# Nanobody replacements against a Pseudomonas PAAR domain-containing protein

The target, a PAAR domain-containing protein from Pseudomonas: MSISNDHSAVSFSNELTPEVLATLSPSVTSVTAIYRLATQGSRTRDGGVIRQATSPMTITLSGGQAVGVAQTGDWVEYPDGSQAQIITGAGEHSRLGEHSVALVGSVLSNGDEIIDTLQDCALIAQQAGKSMADDFLAVVG

The starting nanobody binder, numbered sequentially like the target: QVQLQESGGGLVQAGGSLRLSCAASGSVSSINPMGWYRQAPGKQREFVAISGYIWIAFAGSVKGRFTISRDNAKNTVYLQMNSLEPEDTAVYYCNVYTRTGQYWGQGTQVTVSA

Here is the predicted structure of the unmutated complex.
């Protein structure tokens, strides 16, 4: 069974394309960047994977599988058995309960970074002339 | 506390459309995001769509057929459901997140006849 990874990635990055723009509400204009929500199965630059996403939100992938949306405080696991924690996200005003939603681009406690996600529908759009929150993807120590 | 009032459900033939509304009241200043889940008889509640201030998401099974919008002044989220199929028959629940937790509406029945 092909589940969307023939010649395309099973994963999605923050690349802004006309196809992405076509999926946005008409009221979301002048988009200069996107930041997708990270999920269980998101990978990091240095080879980590989010094995368990603890937010209460799930997203059904195009193949029917549900994955959890990740949040700050979730753990990334590495092949050598080590772990690091997600420490930045979309900020206080983009929470799912007590924690900020994690994004492609979120930084980990070891300096690593989330680079992709398994879902292609949930994102934050940066619009020209609109400031992101001060705590958007902000590194904390 | 947040109270949620859903409306707009009903009976519709396959291929038809419905628009659901959910108005939030009470301690609404901390709401982010608002969305919809649904539950068919004998099945688990499943995610349908969600809207934050600057982001939206849809379940794959409804993408392209449903749209979501939000009127922040009224603390109201809308789900426009087009090209309805019998498999969309379910109770649709409004759902919101705040710092203190997650809140659910009482649900509104949507029935799509063949």
């Amino acid at each position: 069974m092909s589940i969307s990874n023939d010649h395309s990635a099973v994963s999605f990055s923050n690349e802004l394309t006309p196809e992405v723009l076509a999926t946005l509400s008409p009221s979301v204009t002048s988009v200069t960047a996107i930041y997708r929500l990270a999920t269980q199965g998101s990978r990091t630059r240095d080879g980590g994977v989010i094995r368990q996403a603890t937010s209460p939100m799930t997203i059904t992938l195009s193949g029917g599988q549900a994955v959890g949306v990740a949040q700050t405080g979730d753990w990334v696991e590495y092949p050598d058995g080590s772990q690091a924690q997600i420490i930045t996200g979309a900020g206080e005003h983009s929470r799912l309960g007590e924690h900020s939603v994690a994004l492609v681009g979120s930084v980990l406690s070891n300096g690593d970074e989330i680079i992709d996600t398994l879902q292609d529908c949930a994102l934050i759009a940066q619009q020209a002339g609109k400031s992101m929150a001060d705590d958007f993807l902000a590194v904390v120590g | 506390q947040v109270q949620l009032q859903e409306s707009g459900g009903g009976l519709v033939q396959a291929g038809g459309s419905l628009r659901l509304s959910c108005a939030a009241s009470g301690s609404v200043s901390s709401i982010n995001p608002m969305g919809w889940y649904r539950q068919a008889p004998g099945k688990q509640r499943e995610f349908v769509a969600i809207s934050g201030y600057i982001w939206i998401a849809f379940a794959g099974s409804v993408k392209g057929r449903f749209t979501i919008s939000r009127d922040n002044a009224k603390n109201t989220v809308y789900l426009q459901m087009n090209s309805l199929e019998p498999e969309d028959t379910a109770v649709y629940y409004c759902n919101v997140y705040t710092r203190t937790g997650q809140y659910w509406g009482q649900g509104t029945q949507v029935t799509v006849s063949a």

The structures and binding effects described here, however plausible, were computed and not measured.

## I50M + I54F

In the binder's CDR2, I50 rested against target M57, and I54 against target I124. Replacing both left the prediction essentially unchanged, and the starting design remained the parent sequence. M50 had no stable contact, while F54 only grazed target H93, I124, A125 and S131. Neither original packing contact seemed indispensable.

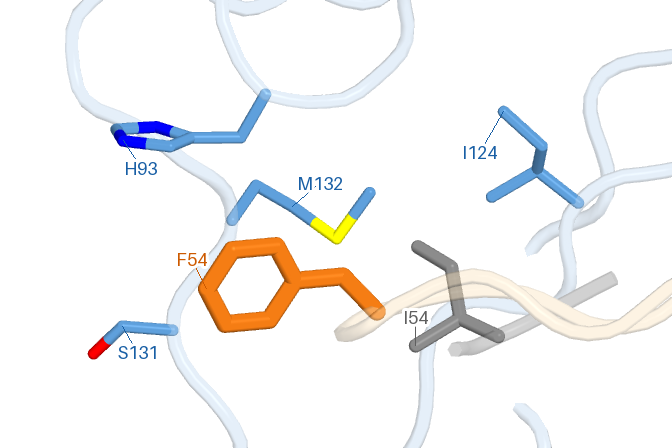
I54F near target H93, I124, S131 and M132, with the old side chain gray, the new one orange and target residues blue. Dashes in these pictures mark polar contacts in a single prediction; the text follows the consensus of the predictions, so the two can differ.

## T98Y

Binder T98, in CDR3, lightly brushed target G97. The tyrosine variant came out behind in the prediction and was dropped. It could not be placed reliably on the target, and the threonine's faint contact offered little explanation.

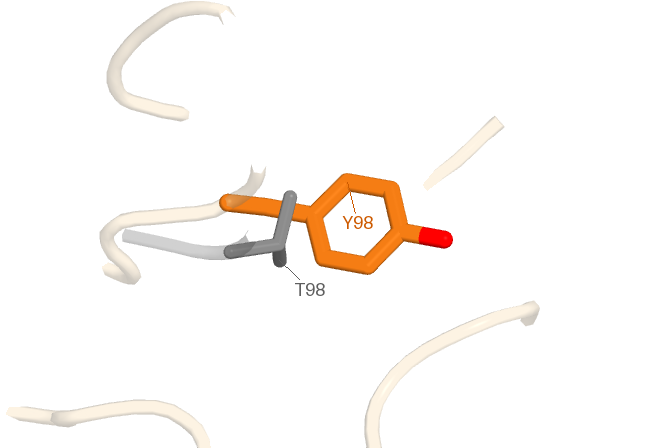
T98Y, with no target residue close enough to draw.

## V28I + I54L + F58Y

Binder V28, in CDR1, had no lasting contact; in CDR2, I54 lay against target I124 and F58 grazed target C121. The predicted effect was positive, and this variant became the parent sequence. I28 remained free, L54 only brushed I124, and Y58 still grazed C121. However, binder Y53 gained a backbone hydrogen bond to target S94, so CDR2 may have settled differently. No single replacement could be credited.

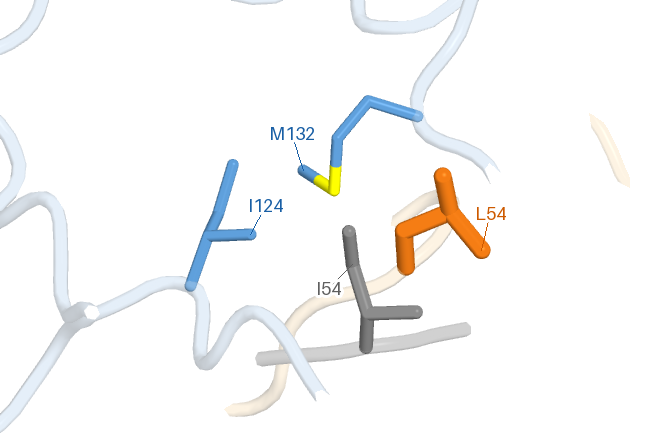
I54L beside target I124 and M132.

## P33D + W55M

Binder P33, in CDR1, lay against target R95 and L96, while W55, in CDR2, met target L37, L96 and I124. The pair brought a large predicted loss and was discarded. No dependable binding arrangement emerged. A carboxylate beside L96 could be costly to shield from water, although the methionine may also have contributed.

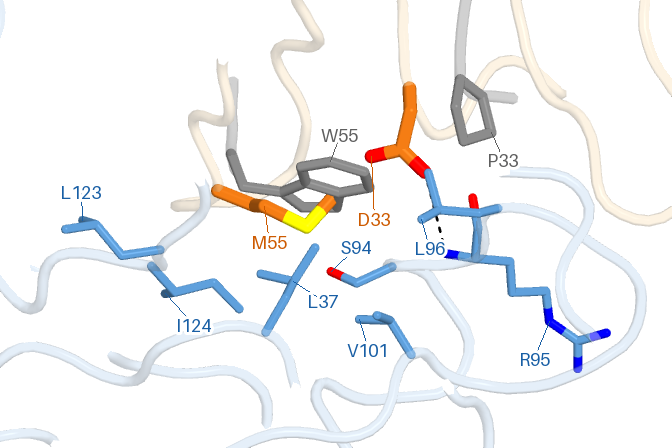
W55M and P33D among target L37, R95, L96 and I124.

## S29F

Binder S29, in CDR1, made no consistent contact with the target. Phenylalanine left the variant level with the parent sequence by the score, and it was not kept. The ring found no partner either. Binder P33 lost its packing on target R95 and binder Y53 its bond to target S94, suggesting that both were expendable.

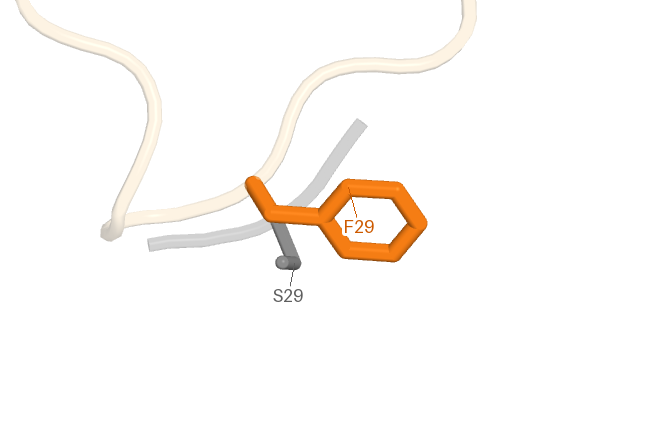
S29F, with no target residue within drawing range.

## P33T + R99L

Binder P33 sat against target R95 and L96. Binder R99, in CDR3, also leaned on R95, despite their shared positive charge. The variant was inferior by the score and was set aside. L99 kept that packing without the repulsion, but T33 only skimmed R95 and L96, and binder I31 and W55 lost target H93 and L96, respectively. Looser packing may have outweighed any electrostatic relief.

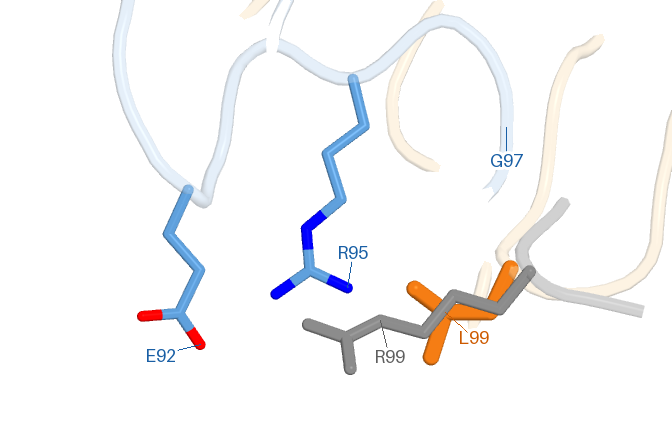
R99L near target E92, R95 and G97.

## Y53R + L54E + Y97H

Binder Y53 lay against target H93 and made a backbone hydrogen bond to target S94, while L54 grazed target I124. In CDR3, Y97 covered target P56 and L96. This variant came out far behind in the prediction and was abandoned. Its position on the target was uncertain. Charged or more polar side chains probably suited these largely nonpolar contacts poorly.

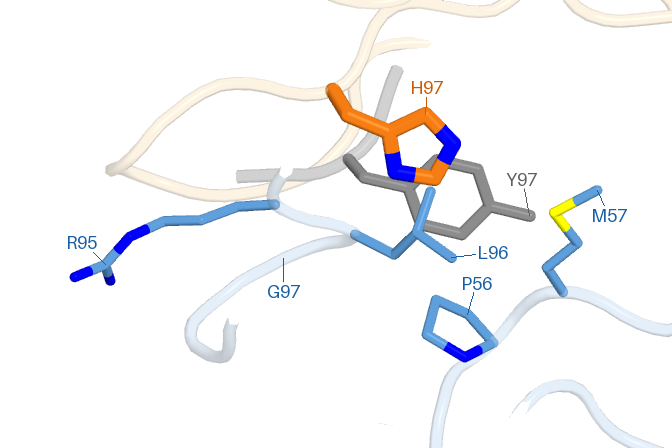
Y97H near target P56, M57 and L96.

## Y97T + R99N

Binder Y97 rested on target P56 and L96, and binder R99 on target R95. The predicted effect was strongly negative, so the parent sequence stood. The model gave no trustworthy complex. Both replacements shortened CDR3 side chains, and threonine would probably be too small to span the patch that tyrosine covered.

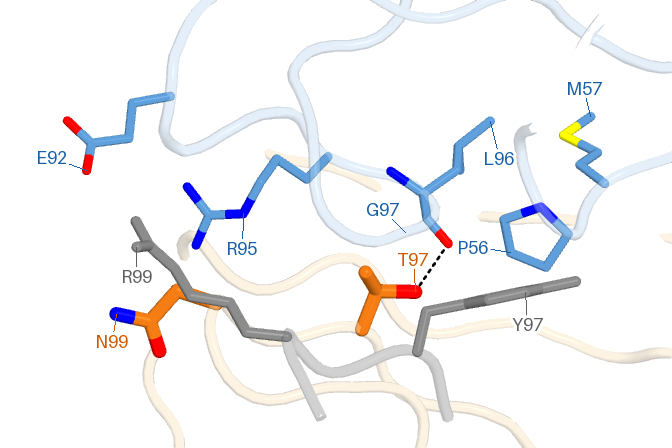
Y97T and R99N near target P56, M57, R95 and L96.

## I50Y

Binder I50 was packed against target M57. Tyrosine gave a predicted loss and was not retained. Y50 held no stable contact, and although binder W55 gained a hydrogen bond to target S94, it lost target L96, while binder P33 lost target R95. Methionine had also given up M57 with no net cost in its variant, so the rigid ring more likely disturbed its neighbors.

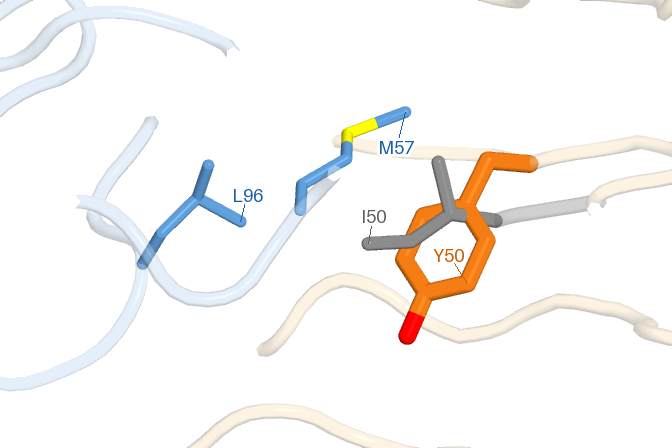
I50Y beside target M57 and L96.

## R99K

Binder R99 lay along target R95, with like charges close together. Lysine made no appreciable difference to the prediction, and arginine stayed. K99 lost the packing but remained near the charge of R95, suggesting that this packing contributed little.

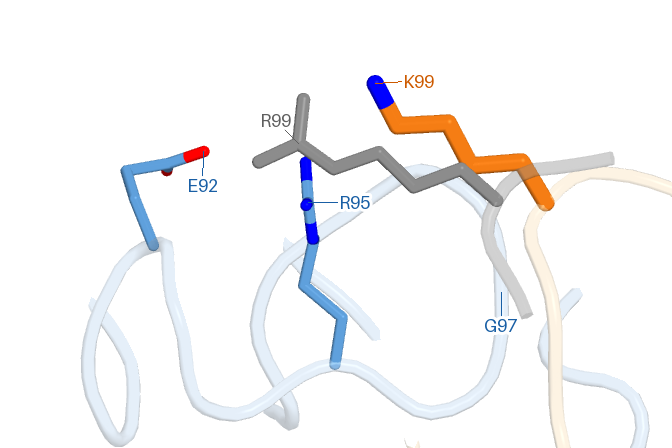
R99K near target E92, R95 and G97.

## Y53R + A57I + Y97K

Binder Y53 engaged target H93 and S94, A57 in CDR2 sat against target A122, and Y97 covered target P56 and L96. The variant was far inferior by the score and was dropped. It had no reliable placement. Exchanging aromatic rings for positive charges near target R95 may have hurt, as may crowding A122 with isoleucine.

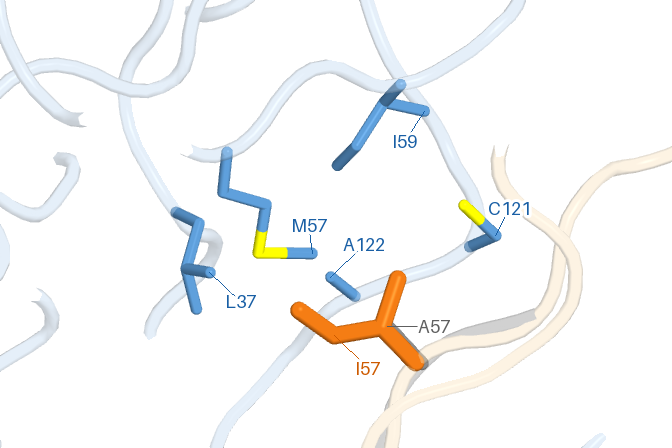
A57I, with the variant laid onto the earlier design's pose, near target M57, I59, C121 and A122.

## W55L

Binder W55 filled a hydrophobic site formed by target L37, L96 and I124. Leucine came out ahead in the prediction and entered the parent sequence. L55 retained L37 and I124. Binder L54 gained a backbone-to-backbone hydrogen bond with target A125 and packing on target K130, and binder Y53 traded its bond to target S94 for one to the backbone of target S131. Binder P33 slipped from target R95. The smaller hydrophobe probably let CDR2 lie closer along the target's strand.

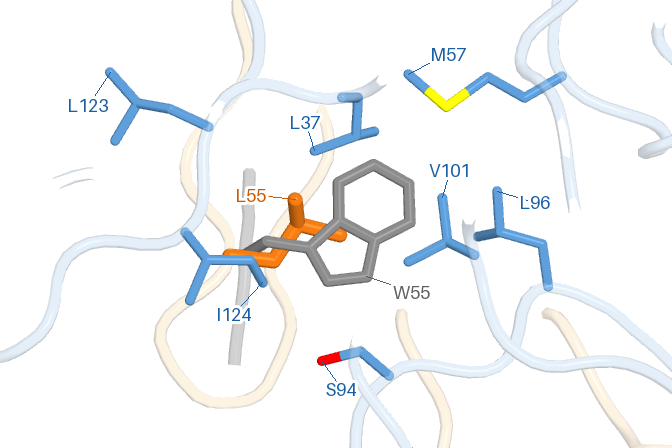
W55L among target L37, L96, L123 and I124.

## A57Y + T98K

Binder A57 was nestled against target A122, and binder T98 skimmed target L96 and G97. A large predicted loss followed, and neither replacement was kept. No convincing complex was obtained. As with isoleucine, there may have been too little room at position 57, though neither bulky residue was tested alone.

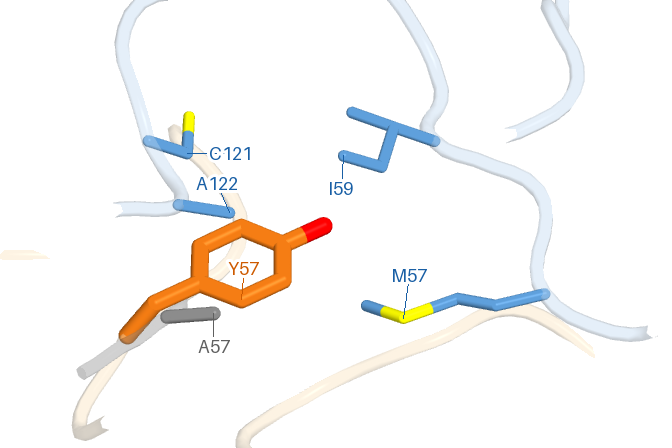
A57Y near target M57, I59, C121 and A122.

## Y53T + T98Y

Binder Y53 lay on target H93 and hydrogen-bonded to the backbone of target S131, while T98 brushed target L96 and G97. The variant fell far behind in the prediction and was discarded. Its docking was uncertain. Threonine probably could not bridge H93 and S131, but T98Y had already been unfavorable alone in an earlier parent sequence.

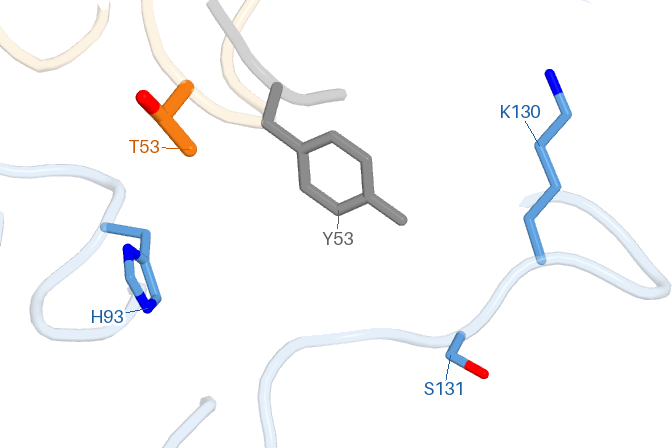
Y53T near target H93, K130 and S131.

## P33R + Y97Q

Binder P33 by now only grazed target R95 and L96, while Y97 still covered target P56 and L96. The predicted effect was strongly negative, leaving the parent sequence in place. R33 hydrogen-bonded to the R95 backbone and packed against L96, but Q97 merely brushed R95. Binder Y53 lost target H93, binder Q102 lost P56, and binder R99 moved away from the charge of R95. The new bond apparently could not make up for the lost nonpolar packing.

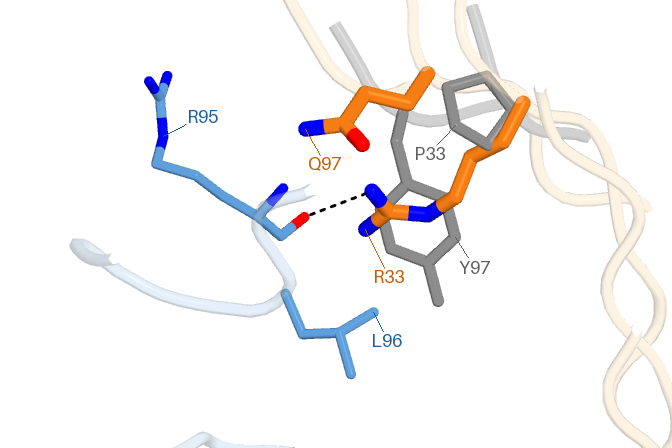
Y97Q and P33R near target R95 and L96, with the old binder laid onto the new pose.

## I56F + T98Y + R99K

Binder I56, in CDR2, touched target V28 and paired backbones with target L123, while T98 grazed target L96 and G97. In this parent sequence, binder R99 formed a salt bridge with target E92, leaned on the like-charged R95 and paired backbones with target E98. The variant was even by the score and was not adopted. F56 kept its predecessor's contacts and added target L24 and A125, whereas Y98 and K99 had no lasting partners. Broader CDR2 packing may have offset the CDR3 losses.

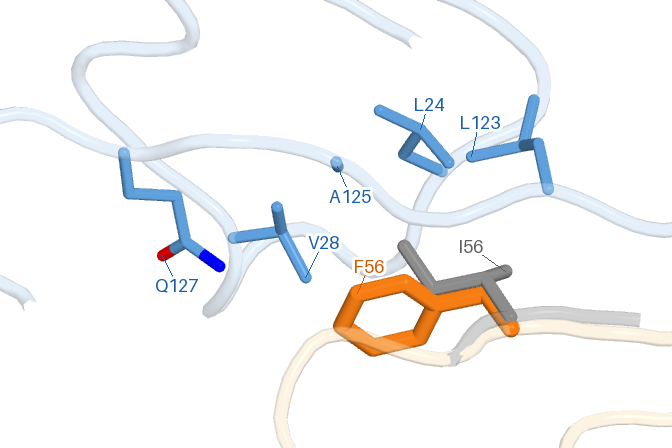
I56F among target L24, V28, L123 and A125.

## I31M + L54S

Binder I31, in CDR1, brushed target H93, while L54 paired backbones with target A125 and rested on target K130 and M132. The result was a predicted loss, and the variant was dropped. M31 made no stable contact, and S54 only skimmed target L123, I124 and A125. Binder Y53 lost its bond to target S131, and binder I56 lost both target V28 and its pairing with L123. Leucine's packing may have been holding the neighboring backbone in register.

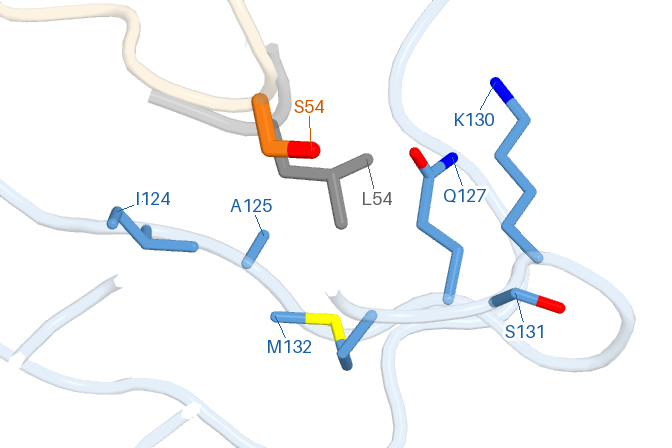
L54S near target I124, A125, K130 and M132.

## A57G + Q102D

Binder A57 sat against target A122, and Q102, in CDR3, against target P56. This variant came out far ahead in the prediction and became the parent sequence. G57 only grazed target C121 and A122, and D102 stayed on P56. Binder framework residue F47 gained packing on target I59, binder Y58 hydrogen-bonded to target S25, and binder Y53 regained its backbone bond to target S94, although binder I56 left target V28. Removing the methyl group may have allowed a closer fit, but the aspartate's share was not isolated.

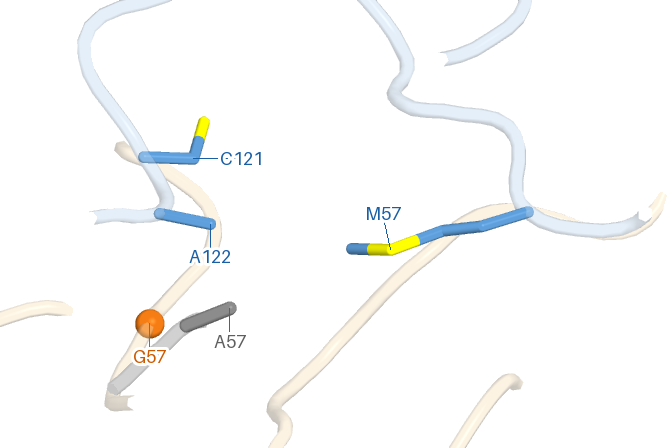
A57G beside target M57, C121 and A122.

## The resulting design

The best design carried V28I + I54L + W55L + A57G + F58Y + Q102D. It was far superior to the start by the score, with a confidently modelled interface.

Its sequence: QVQLQESGGGLVQAGGSLRLSCAASGSISSINPMGWYRQAPGKQREFVAISGYLLIGYAGSVKGRFTISRDNAKNTVYLQMNSLEPEDTAVYYCNVYTRTGDYWGQGTQVTVSA

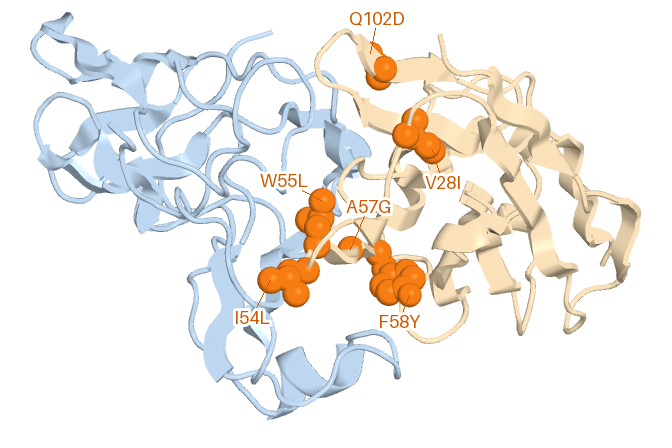
The final complex, with the target pale blue, the binder pale orange and side chains that differ from the start as orange spheres.

## What the predictions favor

The predictions favored a CDR2 laid along the target's C121 to A125 segment, with binder L54, I56 and Y58 pairing backbones with target A125, L123 and C121. Binder position 54 suited a hydrophobe against target K130 and M132. At position 55, leucine was preferred to tryptophan against target L37 and I124, the only gain traced to a single replacement. Position 56 appeared to accept a larger hydrophobe, while position 57 seemed to need a minimal side chain.

Binder tyrosines appeared to secure the flanks, Y53 at target H93 and S131, and Y97 over target P56, M57 and L96. Every variant replacing either had a large predicted loss, though always alongside other changes. Supporting contacts came from binder P33 on target L96, binder F47 and I50 on target M57, and a salt bridge from binder framework K63 to target D120. Binder position 99 accepted arginine or lysine.

The predictions argued against bulk at binder position 57, tyrosine at 50, and polar or charged replacements at 33, 53, 54 and 97. Tyrosine at 98 was unfavorable except in the variant that also carried I56F and R99K.